Biochemist: The target is a GGDEF domain-containing protein from Acinetobacter: MVSDKPGTVHQFQYDSLTQLPNRHYFYETLFKLYNGSTTSAAVLFLDINNFNQINNQFGHLIGDEILRDSSHCLIDILPEHAFVSRLGGDEFAVILTGSYTQAELENFCEKIHNCYAATFTYEQQQVSLNVSIGVALTEYAKTPENLIADVDRAMLKAKRDKIKWYISPQSNIDFLTSLNGGDSYC

The starting minibinder is: EDLIDLLFEFVADMDDESLLEFLKSMLKELEDAIDDDDDGPEVREFIDFISFYIFMLYRRLRRRRERRR

The predicted pose of the binder on its target:
């Protein structure tokens, strides 16, 4: 009954702690969006601030429970078509296929923030998580490498500026090209 | 498609340094072999994926350095 066909070995695509798609599955999924699909998407990187301090204070077993609980919350609050993945450690990534307004993207980010802000209780102590969220749109980046650079920079900006999220703008080159196209030109 | 799946099966247990060295060596060999104009788009796609994977490994290694204090 067991098939030798490649499609039967999906366990290499999942994170053993959270059962989410792992980093390899995320890389493949994003690459394939660029290589064969015309579907637009928003990509989000999530990084739990001070997660090392949580592990130091509560131990890695509690840290692992926090990661599992947060992954369940992410799946619950995001649309069914969302591709939710764990890249390793405290870093998560989400792919939302489709076209979204800025207001819709901000609403997703707020839901994610609230997911992590949910209180985790350990020995009568409450722990609230804080995440930094970067967002980038595939339609603003010609290659998956450029998209990763955009979302990475957005996430790091959110972390540095201590804001909940940052949505990467169209590149400076793309922005200048758009102005020459007759939009809000001065 | 099938090439990417086979790659994951082969490299599933490699650490980041071994994987980076393996992918860089594979990319060089594939690029040397594909200079023919007649190579199929599936092979070019696989080369582009390997390049992206290497990019993501460099990102991962950079992130690990930045997180150590």
């Amino acid at each position: 009954m067991v098939s030798d066909k490649p499609g039967t070995v999906h366990q290499f695509q999942y994170d053993s702690l959270t059962q989410l798609p792992n980093r390899h599955y995320f890389y493949e999924t994003l690459f394939k969006l660029y290589n064969g699909s015309t579907t637009s998407a928003a990509v989000l990187f999530l990084d739990i601030n001070n997660f090392n301090q949580i592990n130091n204070q509560f131990g890695h077993l509690i840290g692992d429970e926090i990661l599992r609980d947060s992954s369940h919350c992410l799946i619950d609050i995001l649309p069914e078509h969302a591709f939710v993945s764990r890249l390793g450690g405290d870093e998560f990534a989400v792919i939302l296929t489709g076209s979204y307004t800025q207001a819709e993207l901000e609403n997703f980010c707020e839901k994610i923030h609230n997911c992590y802000a949910a209180t985790f209780t350990y020995e009568q102590q409450q722990v609230s998580l804080n995440v930094s969220i970067g967002v980038a749109l595939t339609e603003y980046a010609k290659t998956p490498e450029n998209l990763i650079a955009d979302v990475d920079r957005a996430m790091l900006k959110a972390k540095r500026d201590k804001i909940k999220w940052y949505i990467s703008p169209q590149s400076n080159i793309d922005f200048l090209t758009s102005l020459n196209g007759g939009d809000s030109y001065c | 498609e099938d090439l990417i799946d086979l790659l994951f099966e082969f490299v599933a247990d490699m650490d980041d340094e071994s994987l980076l060295e393996f992918l860089k060596s594979m990319l060089k060999e594939l690029e040397d072999a594909i200079d023919d104009d007649d190579d199929g788009p599936e092979v070019r796609e696989f080369i582009d994926f390997i390049s992206f994977y290497i990019f993501m490994l460099y990102r991962r290694l950079r992130r690990r350095r930045e997180r150590r204090r």

Structural biologist: All structures and binding changes here are computed predictions, unconfirmed by measurement.

Biochemist: The first trial is F8N+R67D. The binder's F8, in helix 1, rests against target H24 and E28, while R67, in helix 3, forms salt bridges with target D47 and D90. Is the variant predicted to bind more tightly than the starting design?

Structural biologist: No, predicted binding is far weaker, so the starting design remains the parent sequence. N8 only grazes the target, and D67 has no lasting contact. Losing hydrophobic cover and putting an acid near aspartates could each hurt.

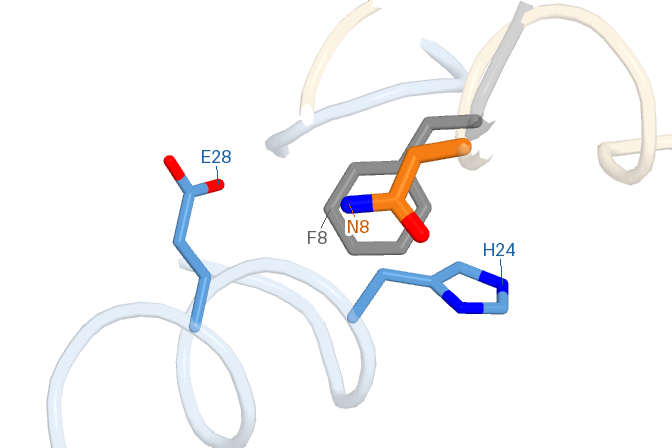
F8N beside target H24 and E28, with the old side chain gray, the new one orange and target residues blue. Each close-up shows one of several predicted models, with close polar atoms joined by dashes; the text goes by what most predictions agree on, which may be fewer bonds.

Biochemist: Next is E1M+D5Q. E1, at the binder's tip, brushes target K32, and D5, in helix 1, sits near the similarly charged target E28. Is this a stronger binder in the predictions?

Structural biologist: Yes, it is predicted to be stronger and becomes the parent sequence. M1 makes no steady contact, but Q5 hydrogen-bonds to target Q13 and E28, and binder D2 gains a salt bridge with target K32. Relieving repulsion near E28 plausibly helps, though neither mutation is tested alone.

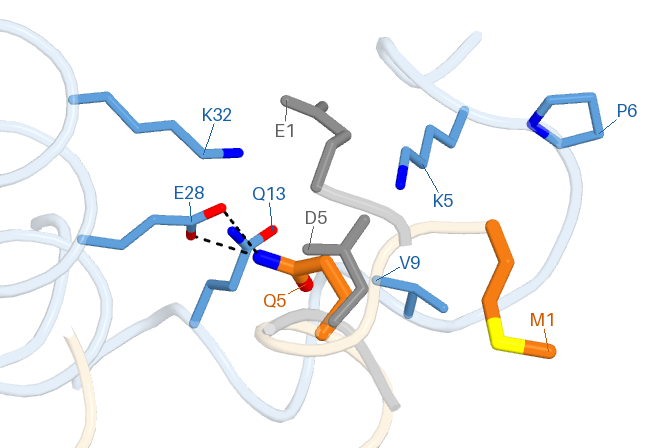
D5Q and E1M with target residues including Q13, E28 and K32.

Biochemist: In D2P+F49L, the loop residue D2 pairs with target K32 near E28, and F49, in helix 3, lies against target Y27, E28 and F31. Is the predicted effect on affinity positive, negative or null?

Structural biologist: Strongly negative in the model, so both are dropped. P2 loses the salt bridge, and L49 reaches only target F31. Leucine may be too small for this aromatic patch, but the lost charge pair could also matter.

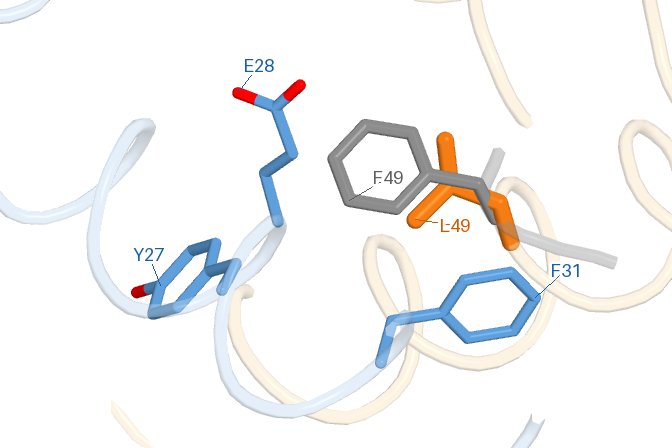
F49L beside target Y27, E28 and F31.

Biochemist: D48L+R59Y changes helix 3. D48 touches target F31, while R59 rests on target F45 and forms salt bridges with E91 and D152. True or false: predicted binding weakens.

Structural biologist: True, it is predicted to be much weaker, and the parent sequence stays. L48 still touches target F31. Y59 hydrogen-bonds to target D152 but cannot form salt bridges, and binder R63 loses target D47. This acidic patch probably prefers a positive charge.

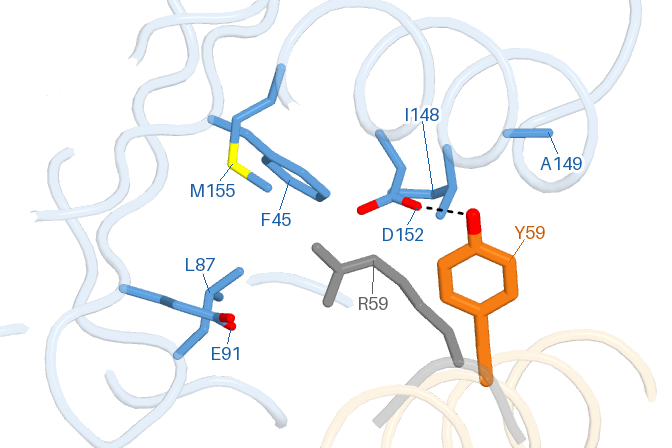
R59Y with target residues including F45, E91 and D152.

Biochemist: Y53V+R60Q is also in helix 3. Y53 hydrogen-bonds to target H24 and leans on Y27. R60 lies against the positive target R23 and hydrogen-bonds to the backbone of target L87. Is tighter binding expected?

Structural biologist: No, predicted binding is essentially unchanged, and neither is kept. V53 retains only target Y27, and Q60 skims the surface. Those hydrogen bonds may be dispensable, or reduced repulsion from target R23 may offset their loss.

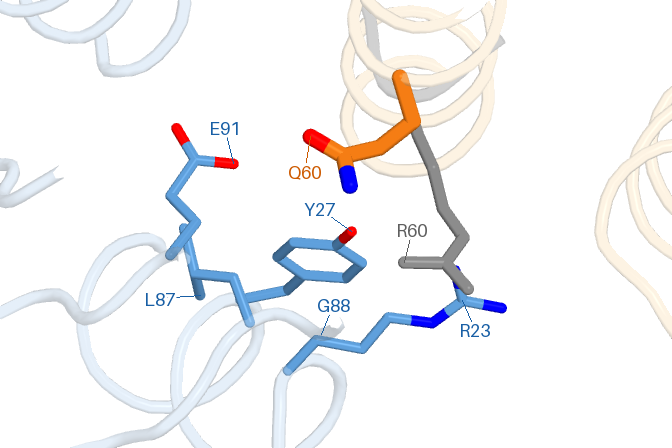
R60Q with target residues including R23, Y27 and L87.

Biochemist: What about I4Y+E45I? I4, in helix 1, touches target E28, and E45, in helix 3, touches target F31. Is the variant modelled as stronger?

Structural biologist: No, it is modelled as equivalent and is set aside. Y4 extends to target K32 and I45 to target N35, but binder D2 loses its salt bridge. The gains and loss may cancel.

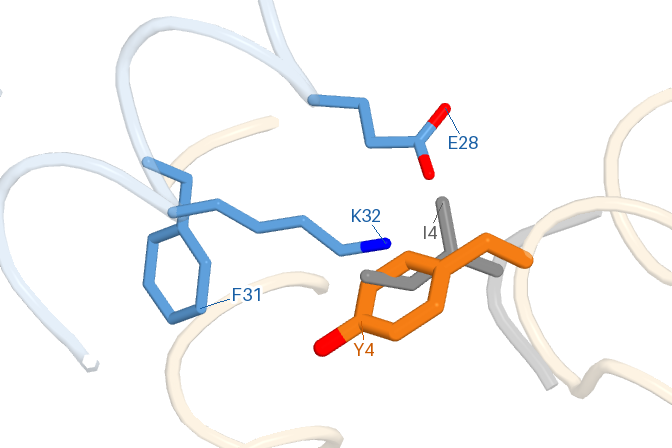
I4Y beside target E28, F31 and K32.

Biochemist: M56Y+R59T replaces M56, which lies on target Y27 and I148, along with helix 3's arginine that pairs with target E91 and D152. Is the computed effect positive, negative or null?

Structural biologist: Computed affinity falls sharply, so the parent sequence stands. Y56 loses target I148, T59 merely rests against target D152, and binder R63 again loses target D47. That fits a need for arginine at 59, although tyrosine may also fit poorly at 56.

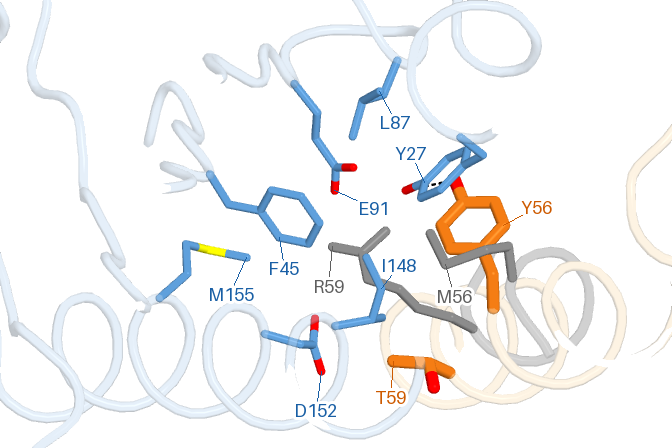
R59T and M56Y with target residues including Y27, E91, I148 and D152.

Biochemist: I4S+E9L alters helix 1, where I4 meets target E28 and E9 meets target F12. True or false: the pair weakens predicted binding.

Structural biologist: False; predicted binding barely shifts, and neither carries forward. S4 hydrogen-bonds to target E28 as binder Q5 loses that bond, and L9 covers target V9 and F12. It looks like an even exchange at tolerant positions.

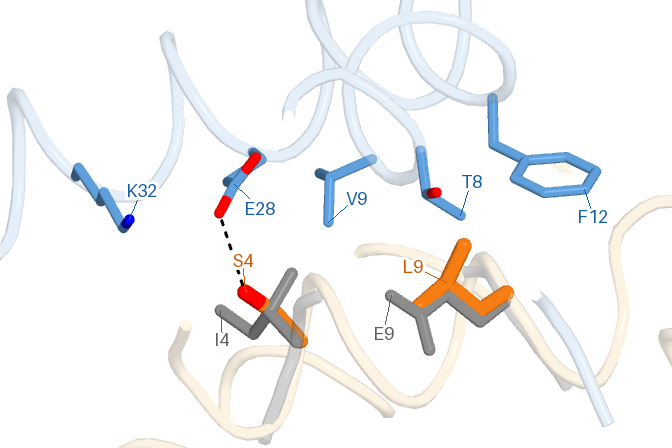
E9L and I4S with target residues including V9, F12 and E28.

Biochemist: In L57F+R62M, both in helix 3, L57 only grazes target R23, and R62 only grazes target D152. Should this bind more tightly than the parent sequence?

Structural biologist: No, predicted binding is far weaker, so both are discarded. Neither new side chain holds a contact, but binder R59 loses target F45 and E91, and binder R63 swaps target D47 for D152. The damage may be indirect, through rearranged arginines.

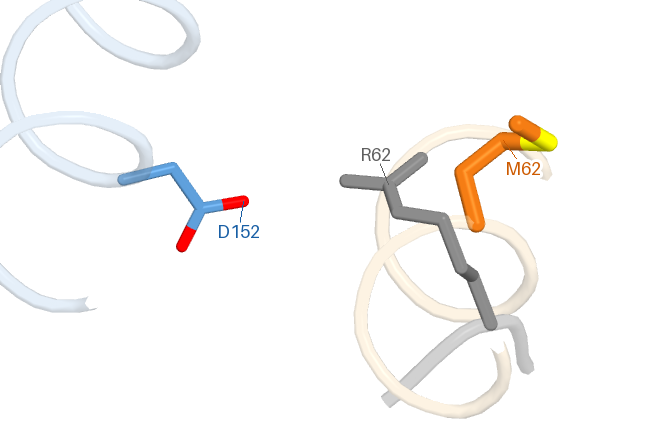
R62M beside target D152.

Biochemist: Then comes D48S+F52Y in helix 3. D48 touches target F31, and F52 nestles among target Y27, F31, P144, E145 and I148. Is a stronger binder predicted?

Structural biologist: No, a much weaker one is predicted, and the parent sequence stays. The binder cannot be placed reliably, so its new contacts are unknown. Perhaps the largely hydrophobic pocket cannot accommodate a hydroxyl, but D48S may contribute.

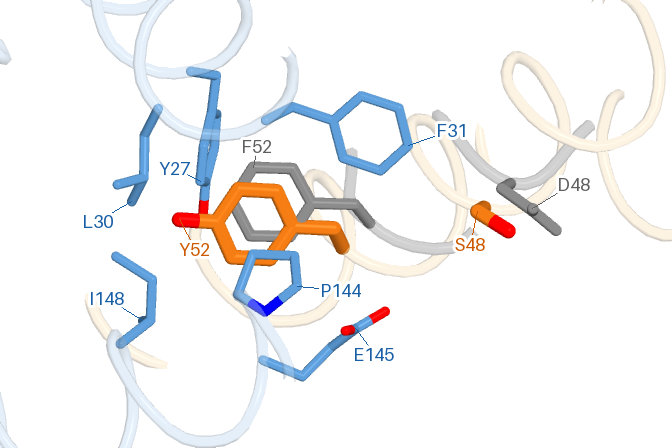
F52Y and D48S with target residues including Y27, F31, P144 and I148.

Biochemist: S51R+R60H changes helix 3 too. S51 brushes target E145, while R60 sits against target R23 and bonds to the L87 backbone. Is the expected effect positive, negative or null?

Structural biologist: Positive for predicted affinity, and both join the parent sequence. R51 still only brushes target E145. H60 keeps contact with target R23, and binder F8 gains target F12, though binder R67 loses its salt bridges. A mostly neutral histidine may ease repulsion, but its share cannot be separated from that of R51.

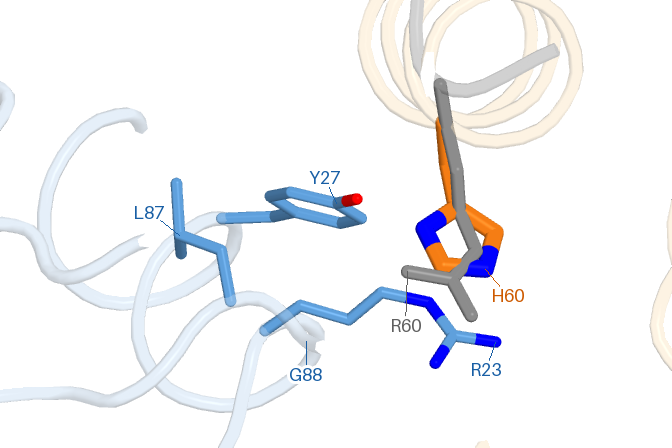
R60H beside target R23, Y27, L87 and G88.

Biochemist: Now F8L+L57T. F8 lies against target F12, H24 and E28, and L57 has no steady contact. True or false: the variant is predicted to be weaker.

Structural biologist: False, it is predicted to be stronger and becomes the parent sequence. L8 keeps the same partners, binder I4 gains target F31 and K32, and binder R67 regains target D90. Unlike asparagine, leucine preserves hydrophobic contact, and it may let helix 1 settle better. T57 could also help indirectly.

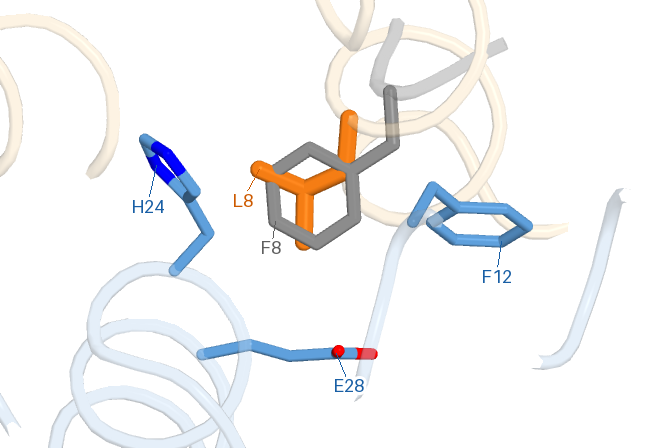
F8L beside target F12, H24 and E28.

Biochemist: In F49Y+H60W, F49 currently touches target E28 and F31, and H60 touches target R23. Does the model have this binding more tightly?

Structural biologist: No, modelled binding is weaker, and neither is kept. Y49 has the same partners and W60 adds target L87 and G88, but binder L8 loses target H24. The extra bulk may shift how the binder sits.

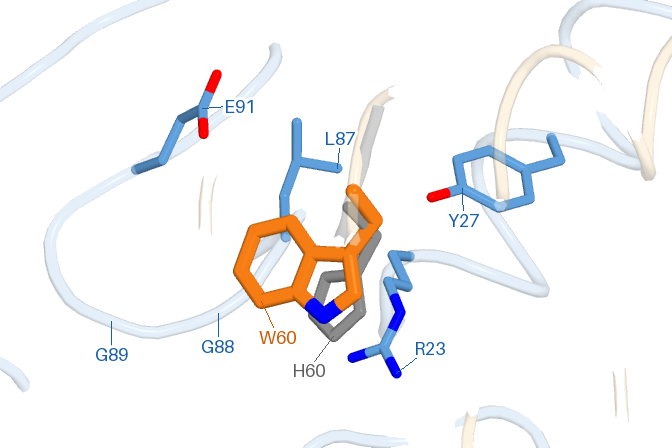
H60W with target residues including R23, L87 and G88.

Biochemist: Consider E9Y+K24Q. Binder E9 rests on target F12, and binder K24, in helix 2, has no lasting contact. Is the variant expected to be stronger?

Structural biologist: No, predicted binding is equivalent, so the parent sequence holds. Y9 stays on target F12, which gains binder M1 and loses binder A12, while Q24 remains uninvolved. The contacts seem simply to be redistributed.

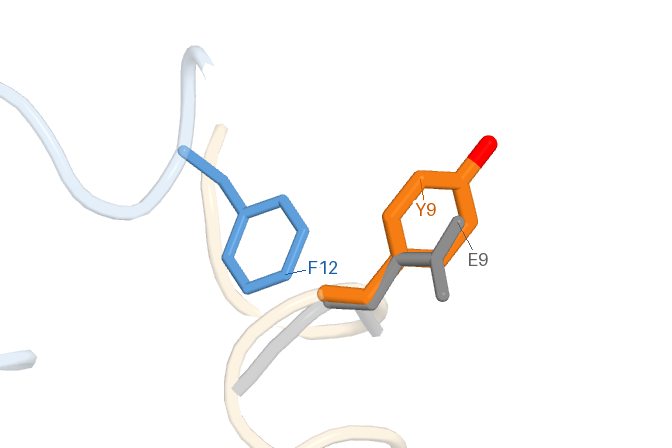
E9Y beside target F12.

Biochemist: E45K+R69A reverses the charge of E45, which touches target F31 and N35, and trims the terminal R69, which has no regular partner. Is the predicted effect positive, negative or null?

Structural biologist: Null in the predictions, so both are left behind. K45 keeps the same contacts, A69 grazes target N52, and binder R67 loses target D90. Charge appears to matter little at 45.

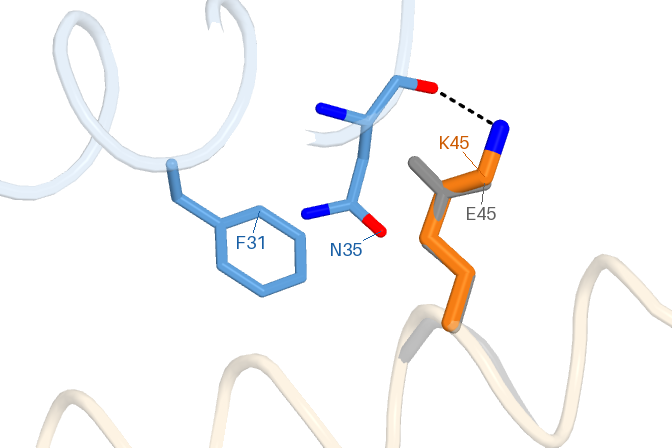
E45K beside target F31 and N35.

Biochemist: With D2S+E9Y, D2 pairs with target K32 but lies near target E28, and E9 touches target F12. True or false: computed binding weakens.

Structural biologist: False; computed binding hardly moves, and the parent sequence stays. Y9 covers target V9 and F12, while S2 has no stable contact. Removing the aspartate loses both an attraction and a repulsion, which may balance.

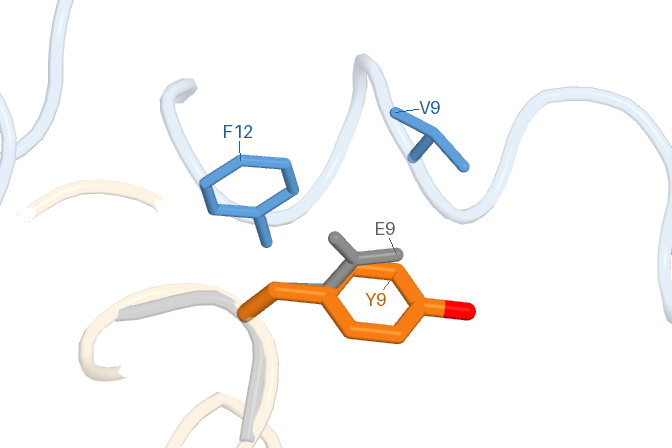
E9Y beside target V9 and F12.

Biochemist: E9Y+R65A combines that mutation over target F12 with one at R65, a helix 3 residue without a steady partner. Is tighter binding predicted?

Structural biologist: No, predicted binding is essentially the same, and neither is adopted. Y9 touches target F12, A65 stays free, and binder R67 loses target D90. An aromatic ring at 9 apparently adds little.

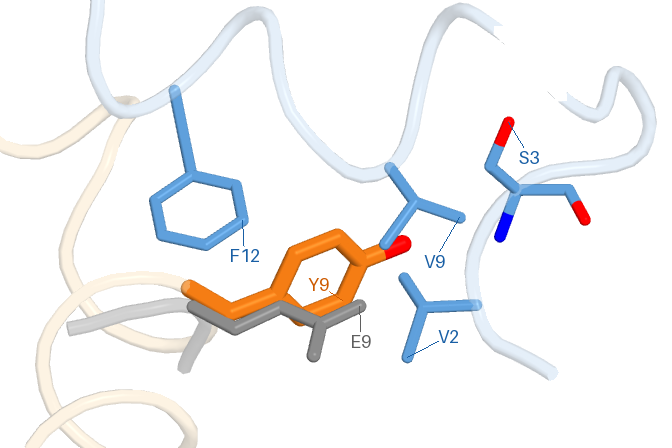
E9Y beside target V2, S3, V9 and F12.

Biochemist: In R67W+R69N, R67 has a salt bridge with target D90 and a backbone hydrogen bond to target N52, while R69 has no persistent contact. Is this modelled as a stronger binder?

Structural biologist: No, it is modelled as equivalent and is not retained. W67 lies on target G88, G89 and E91 and hydrogen-bonds to D90, and N69 brushes target N52. Position 67 apparently does not need a positive charge.

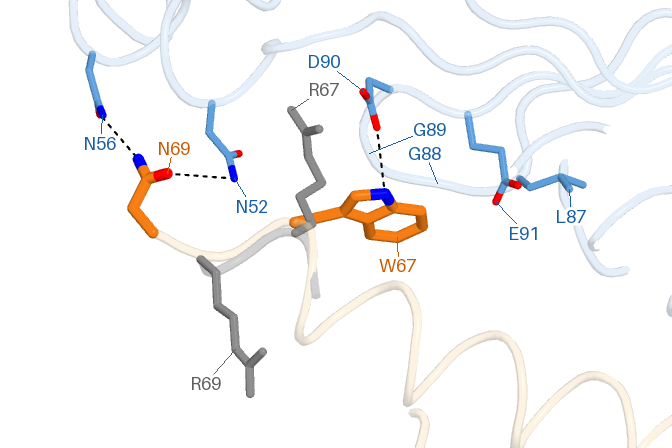
R67W and R69N with target residues including N52, G88, G89, D90 and E91.

Biochemist: Which design comes out best overall?

Structural biologist: The one carrying E1M+D5Q+F8L+S51R+L57T+R60H, predicted to bind far better than the start, with a confidently modelled interface: MDLIQLLLEFVADMDDESLLEFLKSMLKELEDAIDDDDDGPEVREFIDFIRFYIFMTYRHLRRRRERRR

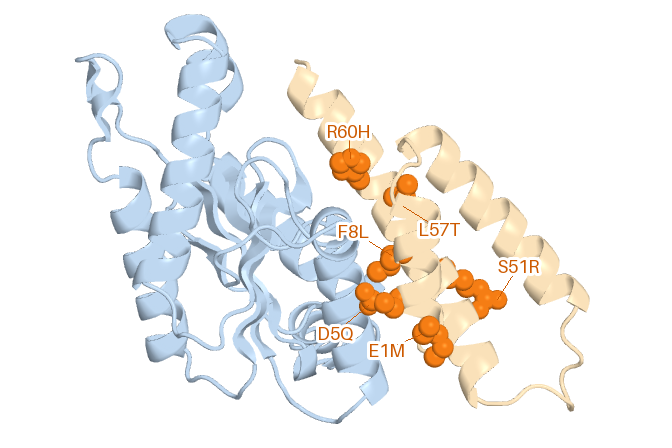
The whole final complex, with the target pale blue, the binder pale orange and side chains that differ from the start as orange spheres.

Biochemist: So what does this target want from a binder?

Structural biologist: The predictions favor a hydrophobic face on helix 3, with binder F49, F52, F55 and M56 covering the patch around target Y27, F31 and I148. Beside it, they favor arginines at 59 and 63 to meet target D47, E91 and D152. Variants that replace F49, F52, M56 or R59 all lose predicted affinity, as do those replacing D48 and the L57F+R62M pair. Because the mutations come in pairs, each individual role is an inference.

Elsewhere, the predictions favor a hydrophobic residue such as leucine at 8, a neutral polar one at 5 near target E28, and a moderately sized, mostly uncharged one at 60 against target R23. Binder positions 4, 9, 45 and 69 look tolerant. The things to avoid appear to be like charges at 5 and 60, a small polar residue at 8, added hydroxyls on the central phenylalanines, and anything that pulls R59 away from the target's acidic patch.